The target is a cytoplasmic protein, or possibly one domain of it, from an unclassified Chloroflexota bacterium. The site spans several strands, with neighboring loops and helical residues, and the binder is an antibody Fv.

Target sequence: MSLGVCTIQLRLPENHSLKDKRKVLKSVIARVRNKYNVAIAELDDQDLWQLATLGVACLSNDAQQVDKVLSKVVDFIAESRLDAEILDYHIEIMPFP

Starting design: VH: QVQLVQSGAEVKKPGASVKVSCKASGYTSTSGLIHWVRQAPGQGLEYMGWIDLNRGTTNYAQKFQGRVTMTRDTSISTVYMEVRRLRSDDTAVYYCATNYYSLDVWGQGTLVTVSS VL: DIVMTQSPSSLSASVGDRVTITCRASQNINGFLHWYQHEPGKAPKLLIYAASSLGGGVTSRFSGSGSGTDFTLTISTLQPEDFATYYCLQIYDFPYTFGGGTKVDIK

Every structure here, and every gain, loss or tie, is a computational estimate rather than a measurement. Numbering is sequential along each chain; binder residues are marked VH or VL, and unmarked residues are the target's.

## Variant 1

VL Y49I comes out about level with the starting design in the prediction. The framework tyrosine only grazes Asp44 and Gln46, and isoleucine still grazes Gln46, so little seems to depend on the ring. The start remains the running best.

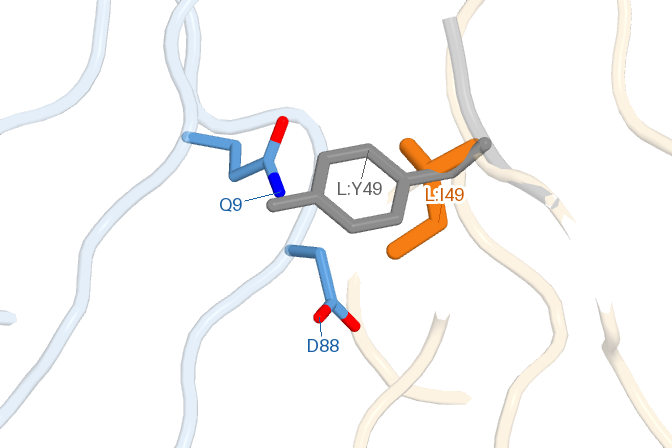
VL Y49I with target Gln9 and Asp88; close-ups show old side chains in gray, new ones in orange and target residues in blue. Only one of the repeated predictions is pictured each time, with dashes for its possible hydrogen bonds; the description keeps to bonds found in a majority of the models.

## Variant 2

VH T30S, D52I, N54V and Y100H together are computed to be strongly unfavorable, with no reliable pose. Originally, VH Thr30 and Tyr100 pack against His90, while VH Asp52 and Asn54 hydrogen-bond to Tyr89 and Ser71. Isoleucine and valine side chains cannot make those bonds, a plausible but unisolated cause.

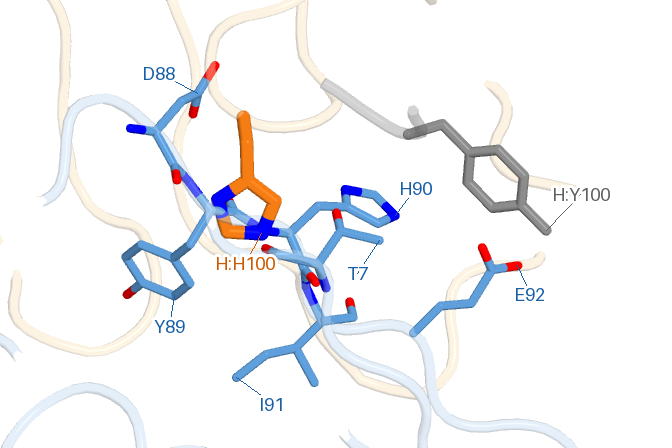
VH Y100H with target Thr7 and Asp88 through Glu92.

## Variant 3

VH T28A with S29G is computed to be neutral and is not kept. VH position 28 trades its Glu92 hydrogen bond and Glu92 and Met94 packing for a backbone bond and packing with Ile93. VH Gly29 keeps the serine's backbone bond to Ile93, and VH Tyr27 gains packing on Met94, perhaps balancing the losses.

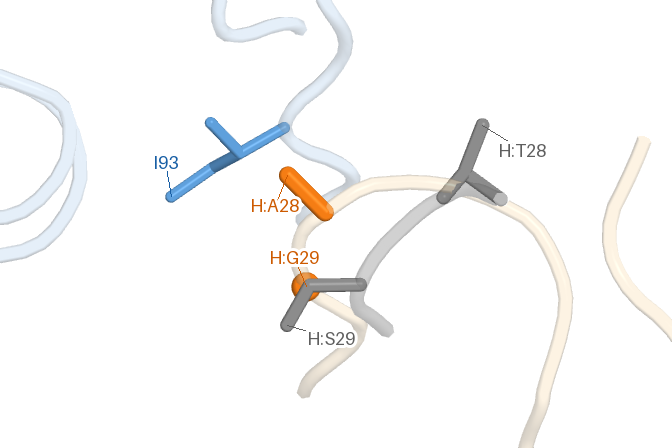
VH T28A and S29G with target Ile93.

## Variant 4

VH D52N with VL N30G comes out behind in the prediction and cannot be placed confidently. VH Asp52 both bonds to and packs against Tyr89, whereas VL Asn30 only brushes Leu48 and Gln50. Losing the carboxylate is the likelier problem, though neither substitution is tested alone.

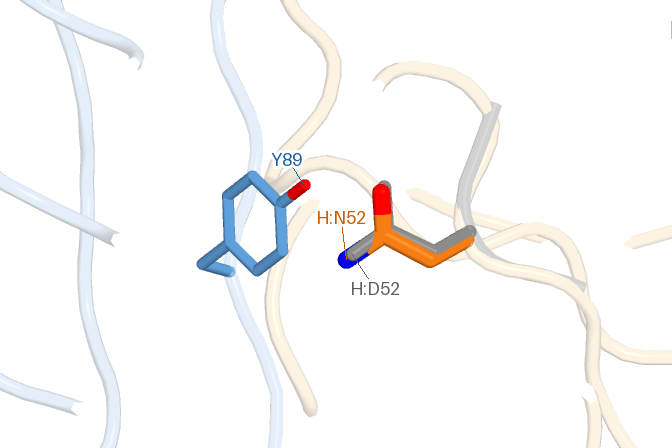
VH D52N with target Tyr89.

## Variant 5

VH T30S with Y100W is computed to be favorable and becomes the running best. Both positions give up packing on His90: the serine lightly touches His90 through Glu92, and the tryptophan Gln9 and Asp88. VH Ser31 gains a backbone hydrogen bond to His90, but the contacts only partly explain the improvement.

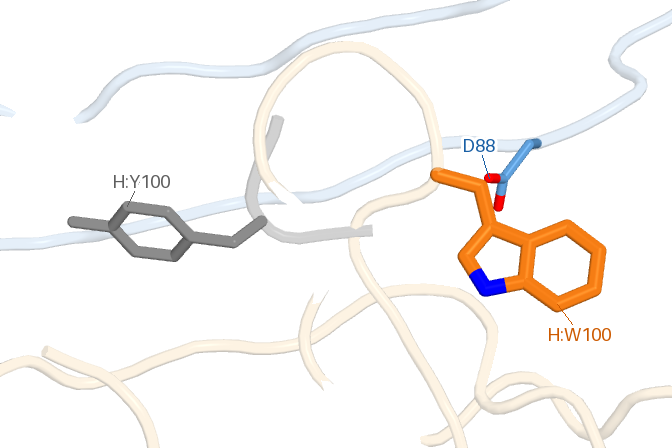
VH Y100W with target Asp88.

## Variant 6

Combining VH D52N with VL N30Q, G31E and D93E puts the design far behind in the prediction, without a dependable pose. The substitutions alter the Tyr89 partner in CDR-H2, two light contacts near Leu48 and the length of the acid that pairs with Arg11. Their effects cannot be separated.

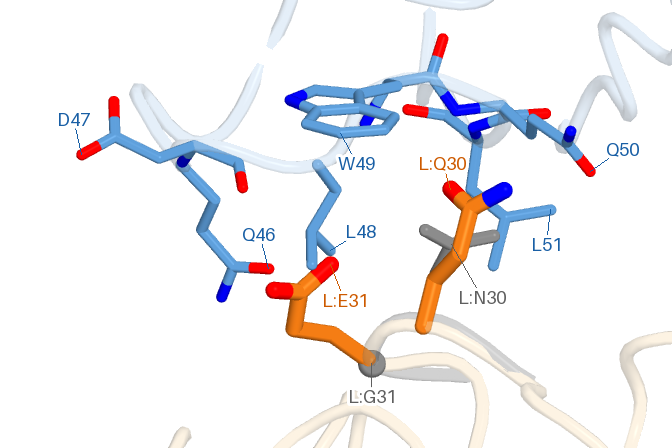
VL N30Q and G31E with target Gln46 through Leu51.

## Variant 7

VH T28N and N99Q with VL N30D and F32Y are computed to be strongly unfavorable, and the pose is uncertain. In the running best, VH Thr28 bonds to Glu92, VH Asn99 packs on His90, VL Asn30 skims the Leu48 loop and VL Phe32 rests on Leu51 and Leu87. An added hydroxyl may suit those leucines poorly, but any of the four could be responsible.

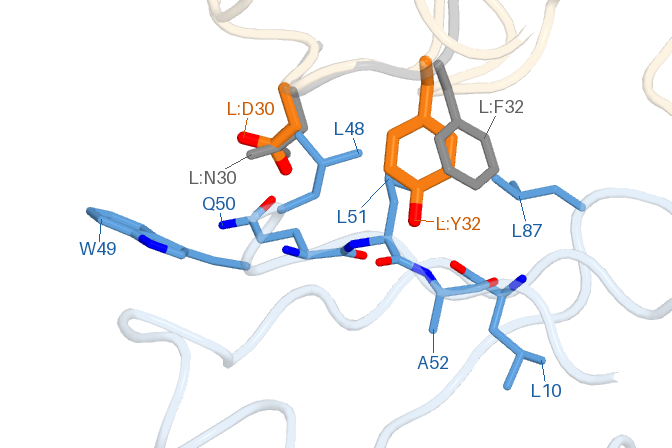
VL F32Y and N30D with target Leu48 through Ala52 and Leu87.

## Variant 8

VH S31L alone comes out behind in the prediction. Serine's backbone bonds to His90 and Ile91 give way to glancing contacts. Although VH Ser30 gains packing on Ile91, the bonds from VH Ser29 to Ile93 and VH Asn54 to Ser71 disappear. In this background, the bulkier residue seems to pull CDR-H1 off the strand.

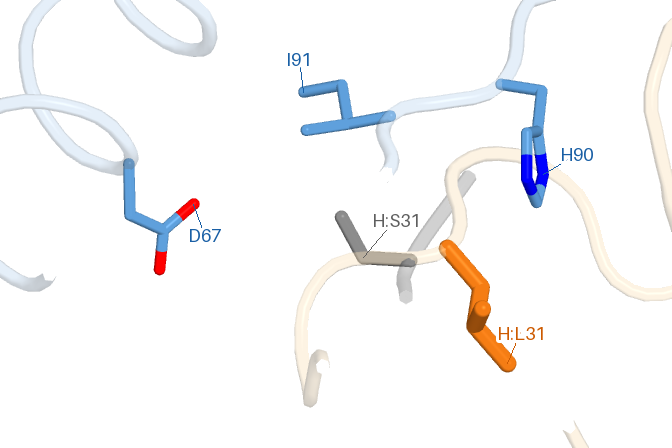
VH S31L with target Asp67, His90 and Ile91.

## Variant 9

The prediction for VL G31Y with F32V is unfavorable. The new tyrosine packs on Leu48, which glycine hardly reaches, but valine keeps only Leu51 of the phenylalanine's two leucine partners. The extra packing may not repay the loss of Leu87.

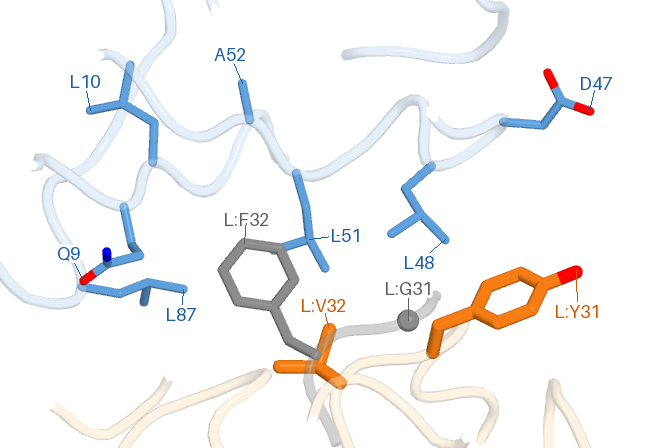
VL F32V and G31Y with target Leu48, Leu51 and Leu87.

## Variant 10

With VH S29L and VL Y92K, the design falls behind in the prediction. The leucine keeps the backbone bond to Ile93 and adds packing on Asp67 and Ile93. The lysine still lies against Arg11, but loses the tyrosine's Gln50 hydrogen bond and brings two positive charges together, making repulsion a likely contributor.

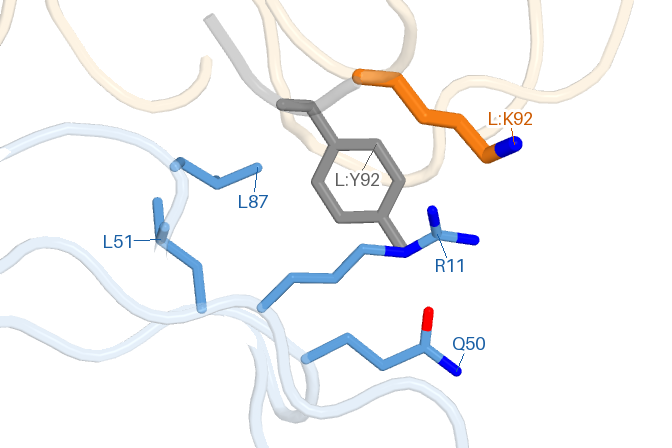
VL Y92K with target Arg11, Gln50, Leu51 and Leu87.

## Variant 11

VH S31L, T98S and W100I with VL Y92N come out ahead in the prediction, and all four enter the running best. VH Leu31 swaps backbone bonds for packing on His90. VH Ser98 bonds to His90 and the VH Ile100 backbone to Asp88, where their predecessors made only faint contact. VL Asn92 replaces Arg11 packing and a Gln50 bond with side-chain and backbone bonds to Arg11.

Nearby, VH Asn99 engages Gln9 and Asp88, and VH Tyr101 reaches Leu51. These gains apparently outweigh losing the VL Asp93 salt bridge to Arg11 and the backbone bonds of VH Ser29 and Leu33. No single substitution can take credit, and VH S31L, unfavorable alone, is either offset or accommodated here.

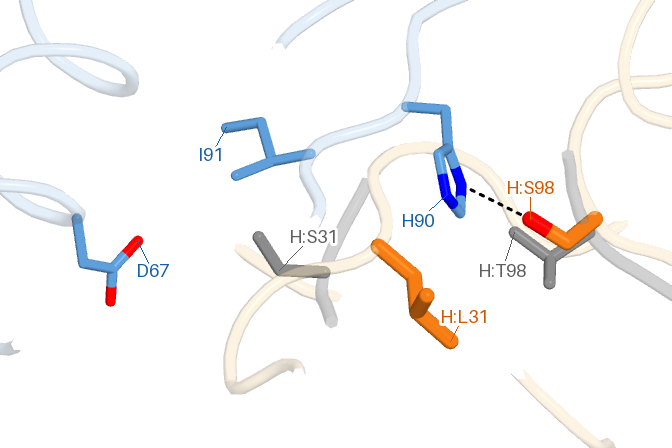
VH S31L and T98S with target Asp67, His90 and Ile91.

## Variant 12

VH Y101W is computed to be strongly favorable and joins the running best. Both rings pack against Gln9, Leu51, Leu87 and Asp88, so the larger indole probably covers this partly hydrophobic patch more fully. VH Asn99 gains Tyr89 packing and takes over the His90 bond from VH Ser98, while VH Ser102 loses its Gln9 bond and VL Phe32 its Leu51 packing.

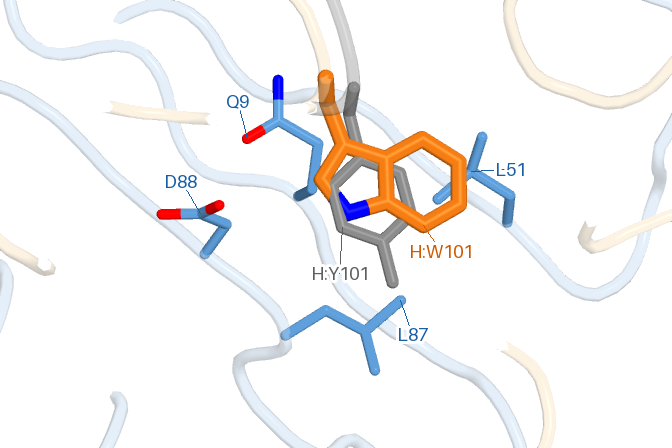
VH Y101W with target Gln9, Leu51, Leu87 and Asp88.

## Variant 13

VH Y27T comes out far behind in the prediction. Tyrosine packs on Met94 and Pro95, whereas the short threonine merely brushes Ile93. Farther away, VH Asn99 loses its Tyr89 packing and His90 bond, and VL Asn92 loses an Arg11 bond as the VL Ile91 backbone gains one. The ring may anchor one end of the whole interface.

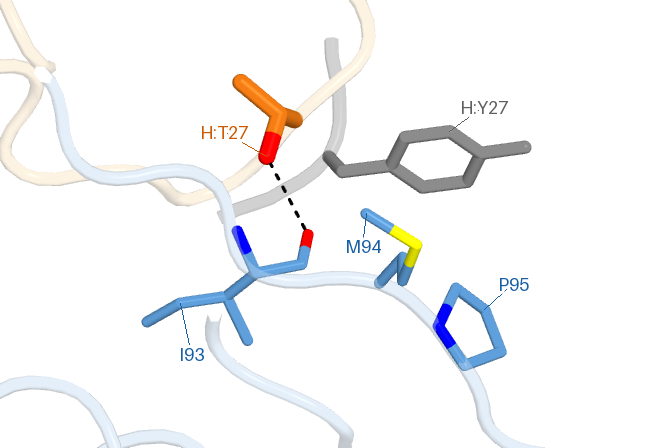
VH Y27T with target Ile93, Met94 and Pro95.

## Variant 14

Together, VH L103S and VL F32W are computed to be unfavorable. Tryptophan keeps the phenylalanine's contacts and adds Leu51, but serine abandons the leucine's packing on His90. VH Asn99 also loses hold of Gln9, Asp88 and Tyr89. The leucine may brace CDR-H3, although crowding by the tryptophan cannot be excluded.

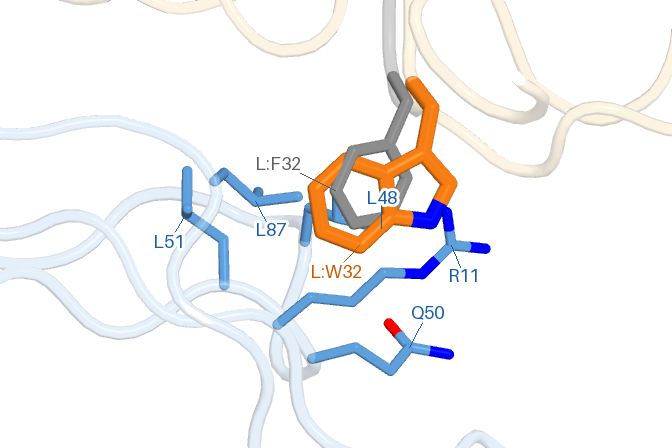
VL F32W with target Arg11, Leu48, Gln50, Leu51 and Leu87.

## Variant 15

VL S53P makes no clear difference in the prediction and is not kept. Serine and proline both just skim Gln46, suggesting that this edge of CDR-L2 contributes little.

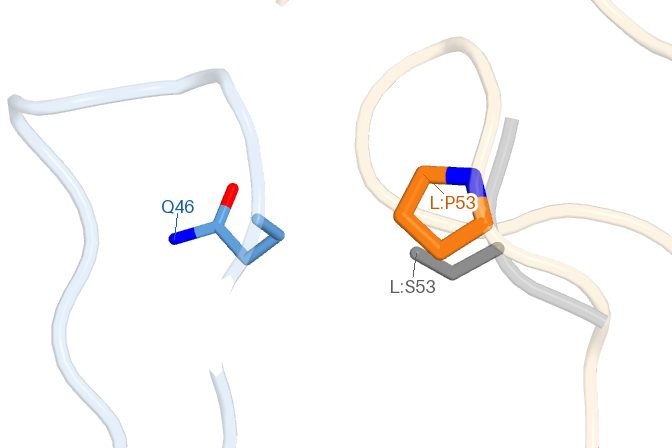
VL S53P with target Gln46.

## Variant 16

VH Y27L with L31M comes out behind in the prediction. Leucine retains Met94 but misses Pro95, consistent with a need for the ring's reach. Methionine loses the backbone bond to Ile91 that VH Leu31 makes in the running best, and VH Asn99 leaves Tyr89. Either substitution could account for the decline.

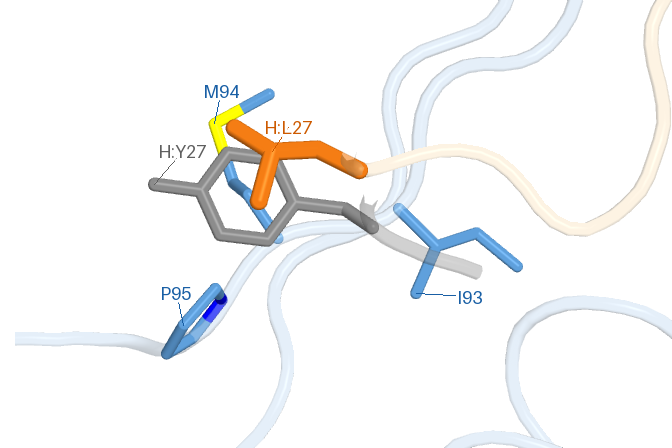
VH Y27L with target Ile93, Met94 and Pro95.

## The resulting design

The overall best is variant 12, carrying VH T30S, S31L, T98S, Y100I and Y101W with VL Y92N. It comes out far ahead of the start in the prediction, with a confidently modelled interface.

Final design: VH: QVQLVQSGAEVKKPGASVKVSCKASGYTSSLGLIHWVRQAPGQGLEYMGWIDLNRGTTNYAQKFQGRVTMTRDTSISTVYMEVRRLRSDDTAVYYCASNIWSLDVWGQGTLVTVSS VL: DIVMTQSPSSLSASVGDRVTITCRASQNINGFLHWYQHEPGKAPKLLIYAASSLGGGVTSRFSGSGSGTDFTLTISTLQPEDFATYYCLQINDFPYTFGGGTKVDIK

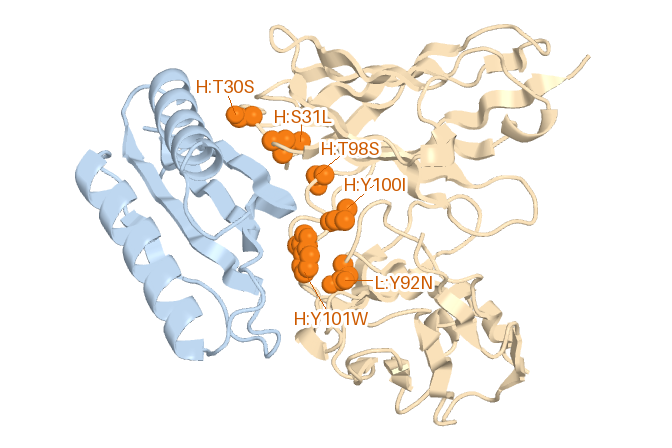
The final complex, with the target in pale blue, the binder in pale orange and side chains that differ from the start as orange spheres.

The predictions favor large aromatic residues at two points: tryptophan at VH 101 over Gln9, Leu51, Leu87 and Asp88, and tyrosine at VH 27 on Met94 and Pro95. Single substitutions support both. Along the strand between them, the favored design pairs the VH Leu31 backbone with Ile91, bonds VH His35 and the VH Ile100 backbone to Asp88, and sets VH Asn99 and Leu103 against His90.

On weaker evidence, the predictions favor keeping VH Asp52 at Tyr89, VL Phe32 against Leu87, and a neutral hydrogen-bonding residue such as VL Asn92 at Arg11. They argue against shrinking VH 27, removing the hydrophobic side chain at VH 103, placing positive charge beside Arg11 or loosening the backbone pairing of CDR-H1 without compensation. VL 49 and 53 appear tolerant, with no predicted gain from the substitutions tried.